# Tuning a nanobody against a tRNA-binding domain

The target is the tRNA-binding domain of the phenylalanine–tRNA ligase beta subunit from *Lactiplantibacillus plantarum*.

Target sequence: SEGLKKVVVGHVLTCEPHPDSDHLHVCQVDVGESEPLQIVCGAPNVAAGEKVIVALPNSWIGGHTKIKKSKMRGVPSNGMLCALDELGFDEKLVPKEVADGIFILPDDATPGDPVF

Starting nanobody, numbered sequentially rather than by an antibody scheme: QVQLQESGGGLVQAGGSLRLSCTTSGFTFSSYYMSWFRQAPGEEREFVGAINRTGTGADYADSVKGRFTISRDNAKNTFYLQMNSLKTEDTAVYYCAKGGPFRPADEPEQYAYWGQGTQVTVSS

Structure prediction before any mutation:
Amino acid sequence: SEGLKKVVVGHVLTCEPHPDSDHLHVCQVDVGESEPLQIVCGAPNVAAGEKVIVALPNSWIGGHTKIKKSKMRGVPSNGMLCALDELGFDEKLVPKEVADGIFILPDDATPGDPVF
Amino acid sequence: QVQLQESGGGLVQAGGSLRLSCTTSGFTFSSYYMSWFRQAPGEEREFVGAINRTGTGADYADSVKGRFTISRDNAKNTFYLQMNSLKTEDTAVYYCAKGGPFRPADEPEQYAYWGQGTQVTVSS
Repeated sequence: SEGLKKVVVGHVLTCEPHPDSDHLHVCQVDVGESEPLQIVCGAPNVAAGEKVIVALPNSWIGGHTKIKKSKMRGVPSNGMLCALDELGFDEKLVPKEVADGIFILPDDATPGDPVF
Repeated sequence: QVQLQESGGGLVQAGGSLRLSCTTSGFTFSSYYMSWFRQAPGEEREFVGAINRTGTGADYADSVKGRFTISRDNAKNTFYLQMNSLKTEDTAVYYCAKGGPFRPADEPEQYAYWGQGTQVTVSS
């Protein structure tokens, strides 16, 4: 769909604990732009160095959910790091091995490239 | 289809306690953050708190920290708001909302699925 054009490869540059949460992380994510995006994520597997799927602001995911700039416990988040099920993939296309976390892309994925 | 239903609201004196429940169906409850919001008359809907999918972490608005506790029972597809030391300022309609798997947004417009709400009235 049109909204998936704003779903891109990101590279997590830094990933620090959220100051007001014991389980959220504040990440700086390179999406191929001049400045990285700050994105807050509650997934247990987010870490610096990872290649990730980023839903940019104004993207549509799952067919019905528009991603907007938001705050998470007062900290701005300018997109979303995606699990595959959030993207509306057919369940038979989602490997069981990609567990209960955000999806990690191969190391050679290029930040800013469209995922689809 | 996704359904959420709050219960447990009522009238309580200031300083008292009340426990709200949100029962859910139509989705895999254990895979998602769940959030509580509230709305006083004439005000915007405001974030109260959220709980991660496993119940191991929860976050709260500053106005309720230390007084409110969120918990969940994934076997019953239900999560709860325990409200202690209630103040008249806590008077509102309380709503539960379905979050994303890893994303507890502060803003109500980030949520697509809501319960009908339950009234909590705290008298002085």

Every structure here is a computed model, and every binding outcome is a prediction rather than a measurement.

## Candidate 1

The binder is altered by Thr56 to Lys, Pro101 to Arg and Asp106 to Tyr. Its predicted grip stays about the same, so the starting design remains the template, the best design so far and the base for new substitutions.

In the binder's CDR3 loop, Arg101 adds a salt bridge to target Asp85. Tyr106 rests on target Ser70 and Met72 but gives up the aspartate's hydrogen bonds and its salt bridge to target Arg73. Position 56, in CDR2, makes no lasting contact either way. The gains and losses may simply cancel.

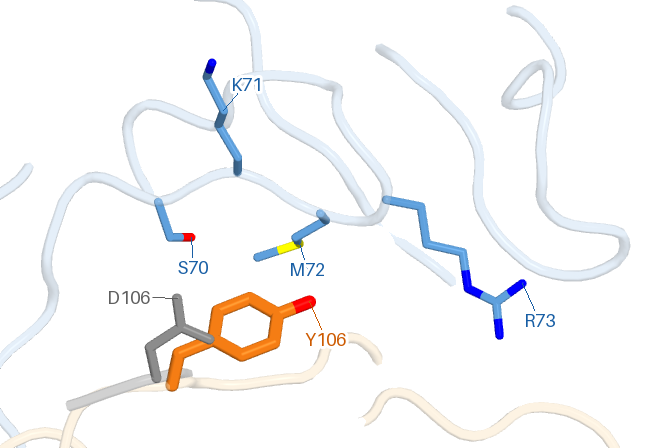
Asp106 to Tyr near target Ser70, Met72 and Arg73, with the old side chain gray, the new one orange and target residues blue. These views use one predicted model apiece and draw its polar contacts as dashes; the text counts only contacts that most of the models share.

## Candidate 2

Engineered into the template, Thr56 to Arg, Arg103 to Met and Asp106 to Glu loosen predicted binding. None is kept.

In CDR3, Arg103 hydrogen-bonds to target Ser70 and the Lys68 backbone while lying against Met72 and Met80. Methionine still reaches target Met80, but its side chain cannot donate those bonds. Glu106 holds less of the target backbone than aspartate does, and Arg56 finds no steady partner. Lost polar contacts plausibly explain the decline.

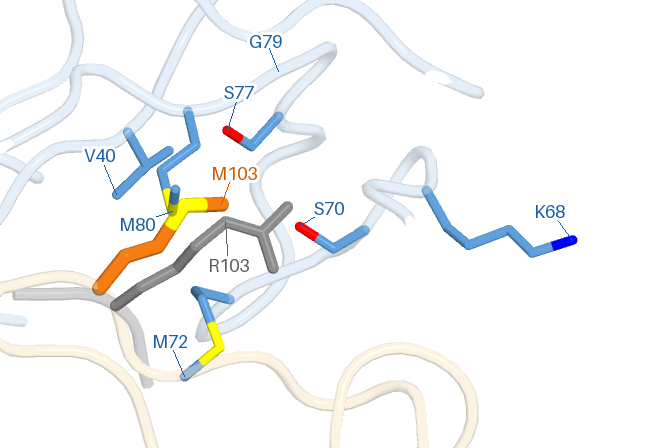
Arg103 to Met among target Lys68, Ser70, Met72 and Met80.

## Candidate 3

Think of Arg103 to Ile, Asp106 to Glu and Glu107 to Asp as a large downgrade to predicted binding. The template stands.

All three original residues hold the target stretch from Lys68 to Gly74. The altered binder cannot be placed reliably, so its contacts offer no explanation. Disturbing several neighboring anchors at once may be too much.

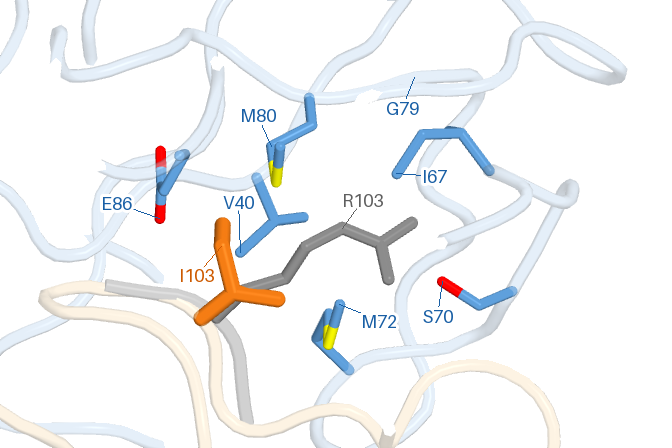
Arg103 to Ile, with target Val40, Ile67, Met72 and Met80.

## Candidate 4

The binder takes on Ala58 to His, Ala105 to Val and Asp106 to Tyr. Its modeled grip loosens sharply, and the set is dropped.

Both alanines only graze the target, Ala58 at target His23 and Ala105 along Ser70 to Met72. No dependable binding arrangement emerges. Since Tyr106 is tolerated in candidate 1, added bulk at 58 or 105 is a suspect, though neither is tested alone.

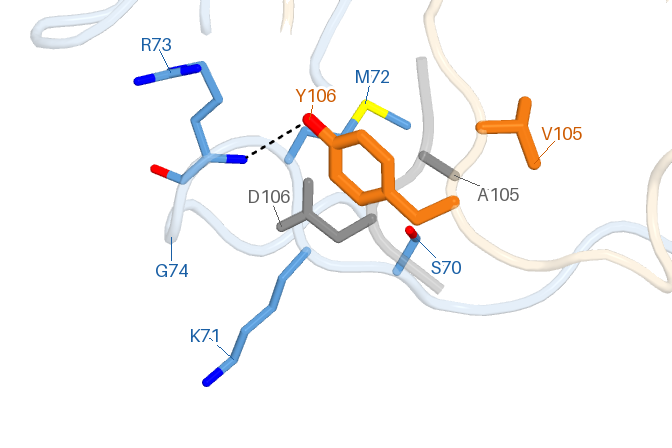
Asp106 to Tyr and Ala105 to Val, with the target stretch from Ser70 to Gly74.

## Candidate 5

Built into the template, Arg103 to Tyr, Ala105 to Pro and Asp106 to Glu tighten predicted binding. This becomes the new template.

Tyr103 gives up arginine's hydrogen bonds but stays against target Met72 and Met80, and methionines are good partners for an aromatic ring. Pro105 makes little contact, though it may stiffen the loop, while Glu106 keeps a bond to the target's Arg73 backbone. Binder Phe102 also gains contact with target Ala83. Glu106 appears in weaker candidates too, which hints that the benefit lies at 103 or 105.

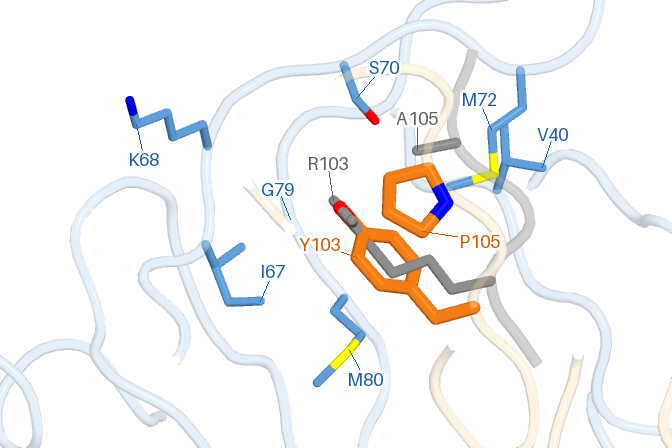
Arg103 to Tyr and Ala105 to Pro beside target Ser70, Met72 and Met80.

## Candidate 6

Consider Ser31 to Thr, Pro101 to Gly and Glu107 to Asp a downgrade to computed binding. The template is unchanged.

Thr31, in CDR1, gains a hydrogen bond to target Asp85 as binder Tyr32 loses its own. Gly101 trades proline's packing against target Glu86 for a hydrogen bond from its backbone. The shorter Asp107 lets go of target Ser70 and Lys71. Either CDR3 loss could contribute.

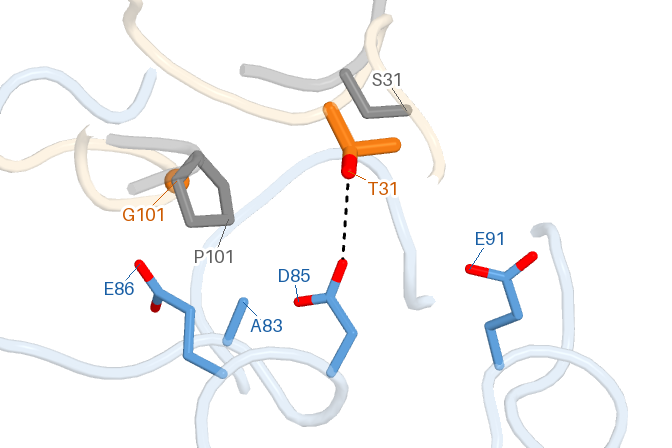
Pro101 to Gly and Ser31 to Thr near target Asp85, Glu86 and Glu91.

## Candidate 7

The binder is altered by Pro101 to Gly alone. Its predicted hold weakens, so proline stays.

Again a backbone hydrogen bond replaces packing against target Glu86, and binder Glu106 slips off target Met72. Glycine has no side chain to bury and makes a loop more flexible, which probably costs more than the bond repays. This substitution could account for candidate 6's decline as well.

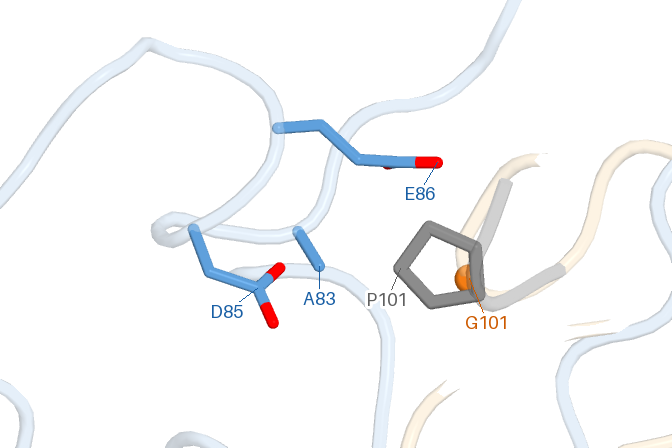
Pro101 to Gly beside target Ala83, Asp85 and Glu86.

## Candidate 8

Introduced together, Asp59 to Ser, Tyr103 to Val and Glu109 to Ser greatly loosen predicted binding. All are discarded.

In the template, CDR2's Asp59 hydrogen-bonds to target Ser21 and His23, Tyr103 covers the two target methionines, and Glu109 leans on target Lys68. Each replacement is smaller, so three footholds may weaken together. The modeled placement is too uncertain to confirm this.

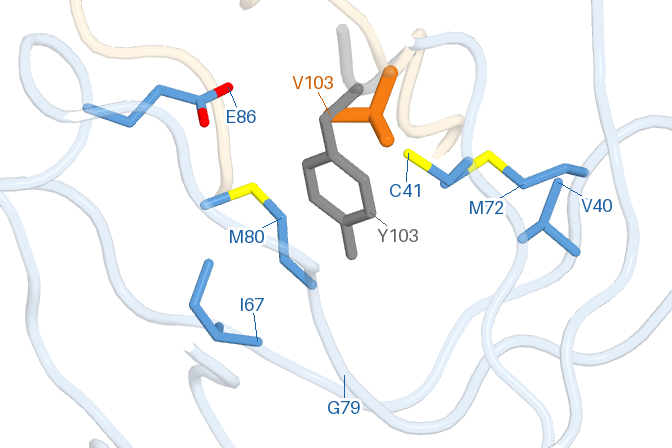
Tyr103 to Val, with target Val40, Met72, Gly79 and Met80.

## Candidate 9

Think of Thr56 to Ser, Gly100 to Leu and Pro105 to Ser as an upgrade to predicted binding. All three enter the template.

Ser105 offers a hydrogen bond to target Ser70 that proline's side chain cannot make. Leu100 brings a nonpolar group near target Ile67 and Met80, though it only brushes them, and Ser56 has no stable contact. Binder Tyr103 also settles against target Ser77 and Gly79. A better-seated CDR3 seems likely, but no single substitution can claim the credit.

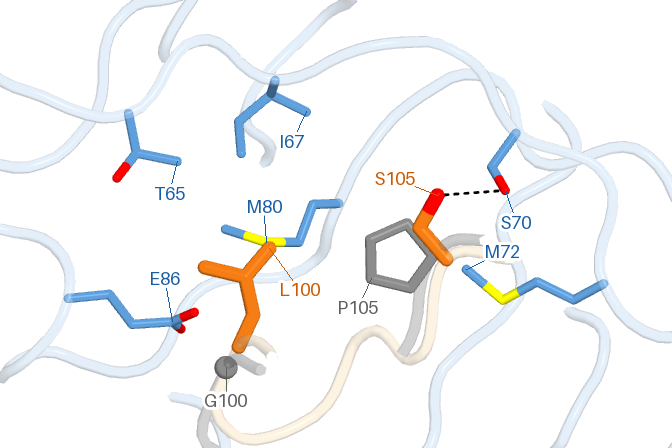
Gly100 to Leu and Pro105 to Ser near target Thr65, Ile67, Ser70 and Met80.

## Candidate 10

The binder receives Pro101 to Lys, Tyr103 to Asn and Glu106 to Ile. Its computed grip is far looser, and the template stays.

Lys101 forms a salt bridge with target Asp85. However, Asn103 retains only target Met80 from tyrosine's broad footprint, losing the bonds to the Lys68 and Gly79 backbones. Uncharged Ile106 gives up the salt bridge to target Arg73. The new charge pair apparently cannot cover these losses.

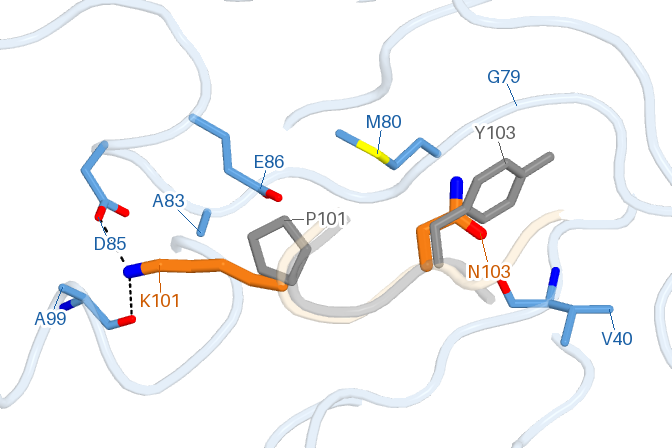
Tyr103 to Asn and Pro101 to Lys, with target Gly79, Met80, Asp85 and Glu86.

## Candidate 11

Engineered into the template, Phe102 to Gln sharply loosens modeled binding. Phenylalanine is retained.

This CDR3 ring lies on a patch of small target residues: Gly42, Ala43, Pro44, Ala83 and Gly101. Glutamine keeps the backbone pairing with target Gly42 and even adds hydrogen bonds, but loses Pro44 and Ala83. Binder Tyr103 and Ser105 shed contacts too. As the only change, it suggests that a flat, nonpolar ring both suits this patch and steadies its neighbors.

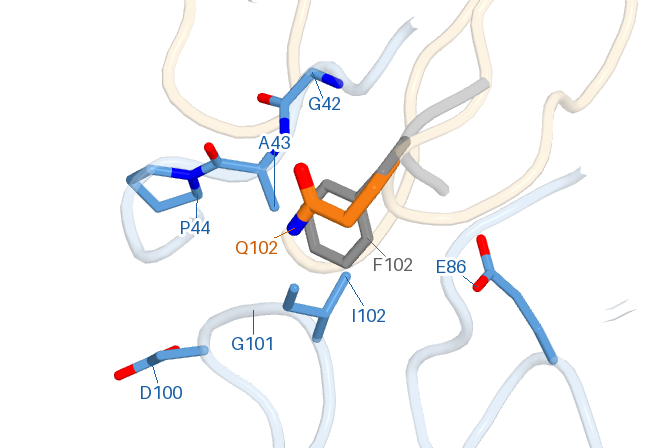
Phe102 to Gln against target Gly42, Ala43, Pro44 and Gly101.

## Candidate 12

Count Tyr103 to Arg, Ser105 to Ala and Glu106 to Asp as a downgrade to expected binding. These returns to the starting residues are not kept.

Arg103 regains its bond to target Ser70 but lacks tyrosine's contacts with Ser77 and Gly79. Ala105 loses serine's hydrogen bond. Asp106 bonds well to the target backbone, yet here forms no salt bridge with target Arg73. The template's trio seems to fit better as a group.

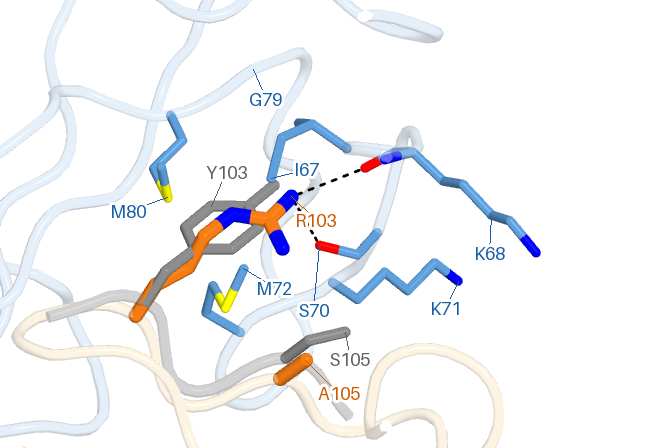
Tyr103 to Arg and Ser105 to Ala among target Lys68, Ser70, Met72 and Met80.

## Candidate 13

The binder is altered by Pro101 to Ala alone. Its predicted grip tightens, making this the new template.

Alanine both nestles against target Glu86, as proline does, and hydrogen-bonds to it through the backbone, as glycine does. Binder Leu100 also closes onto target Met80. The likely reason is that alanine frees the backbone NH that proline lacks, while its methyl group preserves packing and limits flexibility.

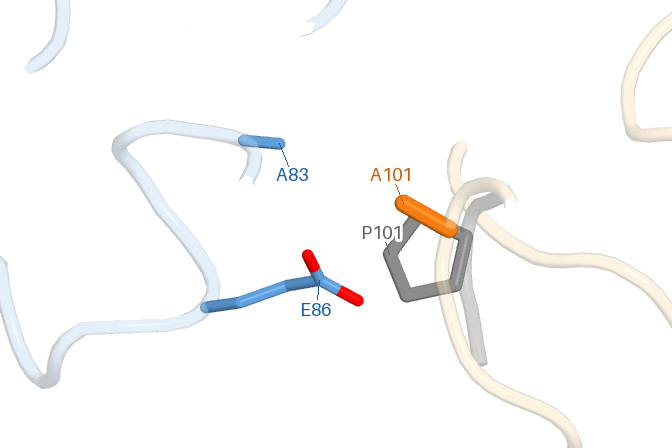
Pro101 to Ala beside target Ala83 and Glu86.

## Candidate 14

Added to the template, Thr28 to Tyr, Asn52 to His and Leu100 to Arg greatly weaken predicted binding. None carries forward.

Tyr28, in CDR1, lies against target Glu91 and Lys92. His52, in CDR2, presses on target His23, which loses its hydrogen bonds to binder Tyr33 and Asp59. Arg100 bonds to target Thr65 but puts a charge beside nonpolar Met80. Either the disrupted bonds or the charge could be responsible.

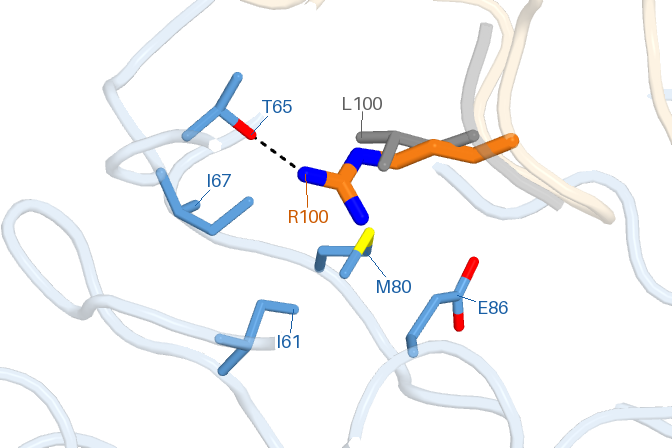
Leu100 to Arg near target Thr65, Ile67, Met80 and Glu86.

## The overall best

Candidate 13 is the best design, with a confidently modeled interface and far better predicted binding than the start. It carries Thr56 to Ser, Gly100 to Leu, Pro101 to Ala, Arg103 to Tyr, Ala105 to Ser and Asp106 to Glu.

Final sequence: QVQLQESGGGLVQAGGSLRLSCTTSGFTFSSYYMSWFRQAPGEEREFVGAINRTGSGADYADSVKGRFTISRDNAKNTFYLQMNSLKTEDTAVYYCAKGLAFYPSEEPEQYAYWGQGTQVTVSS

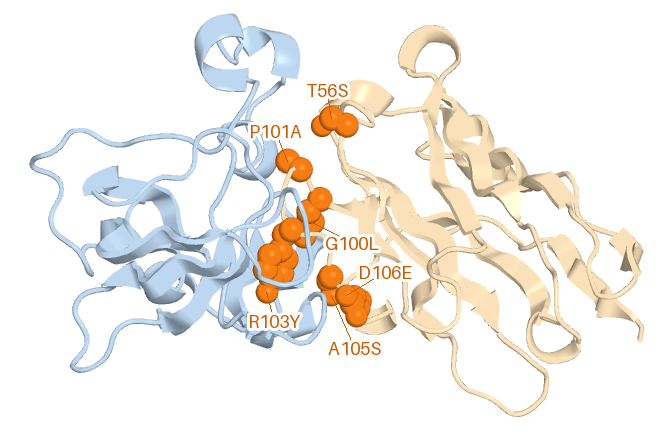
The final complex, with the target pale blue, the binder pale orange and side chains that differ from the start as orange spheres.

## What this target wants

The predictions favor an interface carried by CDR3. The clearest evidence, from single substitutions, supports an aromatic Phe102 on the target patch around Pro44 and a small Ala101 that both packs and hydrogen-bonds at target Glu86.

Grouped substitutions point, less firmly, to Tyr103 across target Met72 and Met80, a nonpolar Leu100 beside Met80, a small polar Ser105 at target Ser70, and an acidic residue 106 facing target Arg73. Outside CDR3, the favored models preserve the bonds from binder Tyr33 and Asp59 to target His23.

The predictions argue against glycine at binder position 101 and glutamine at 102, and every candidate with Met, Ile, Val or Asn at 103 fares worse. Above all, they discourage trading aromatic packing for extra hydrogen bonds or salt bridges.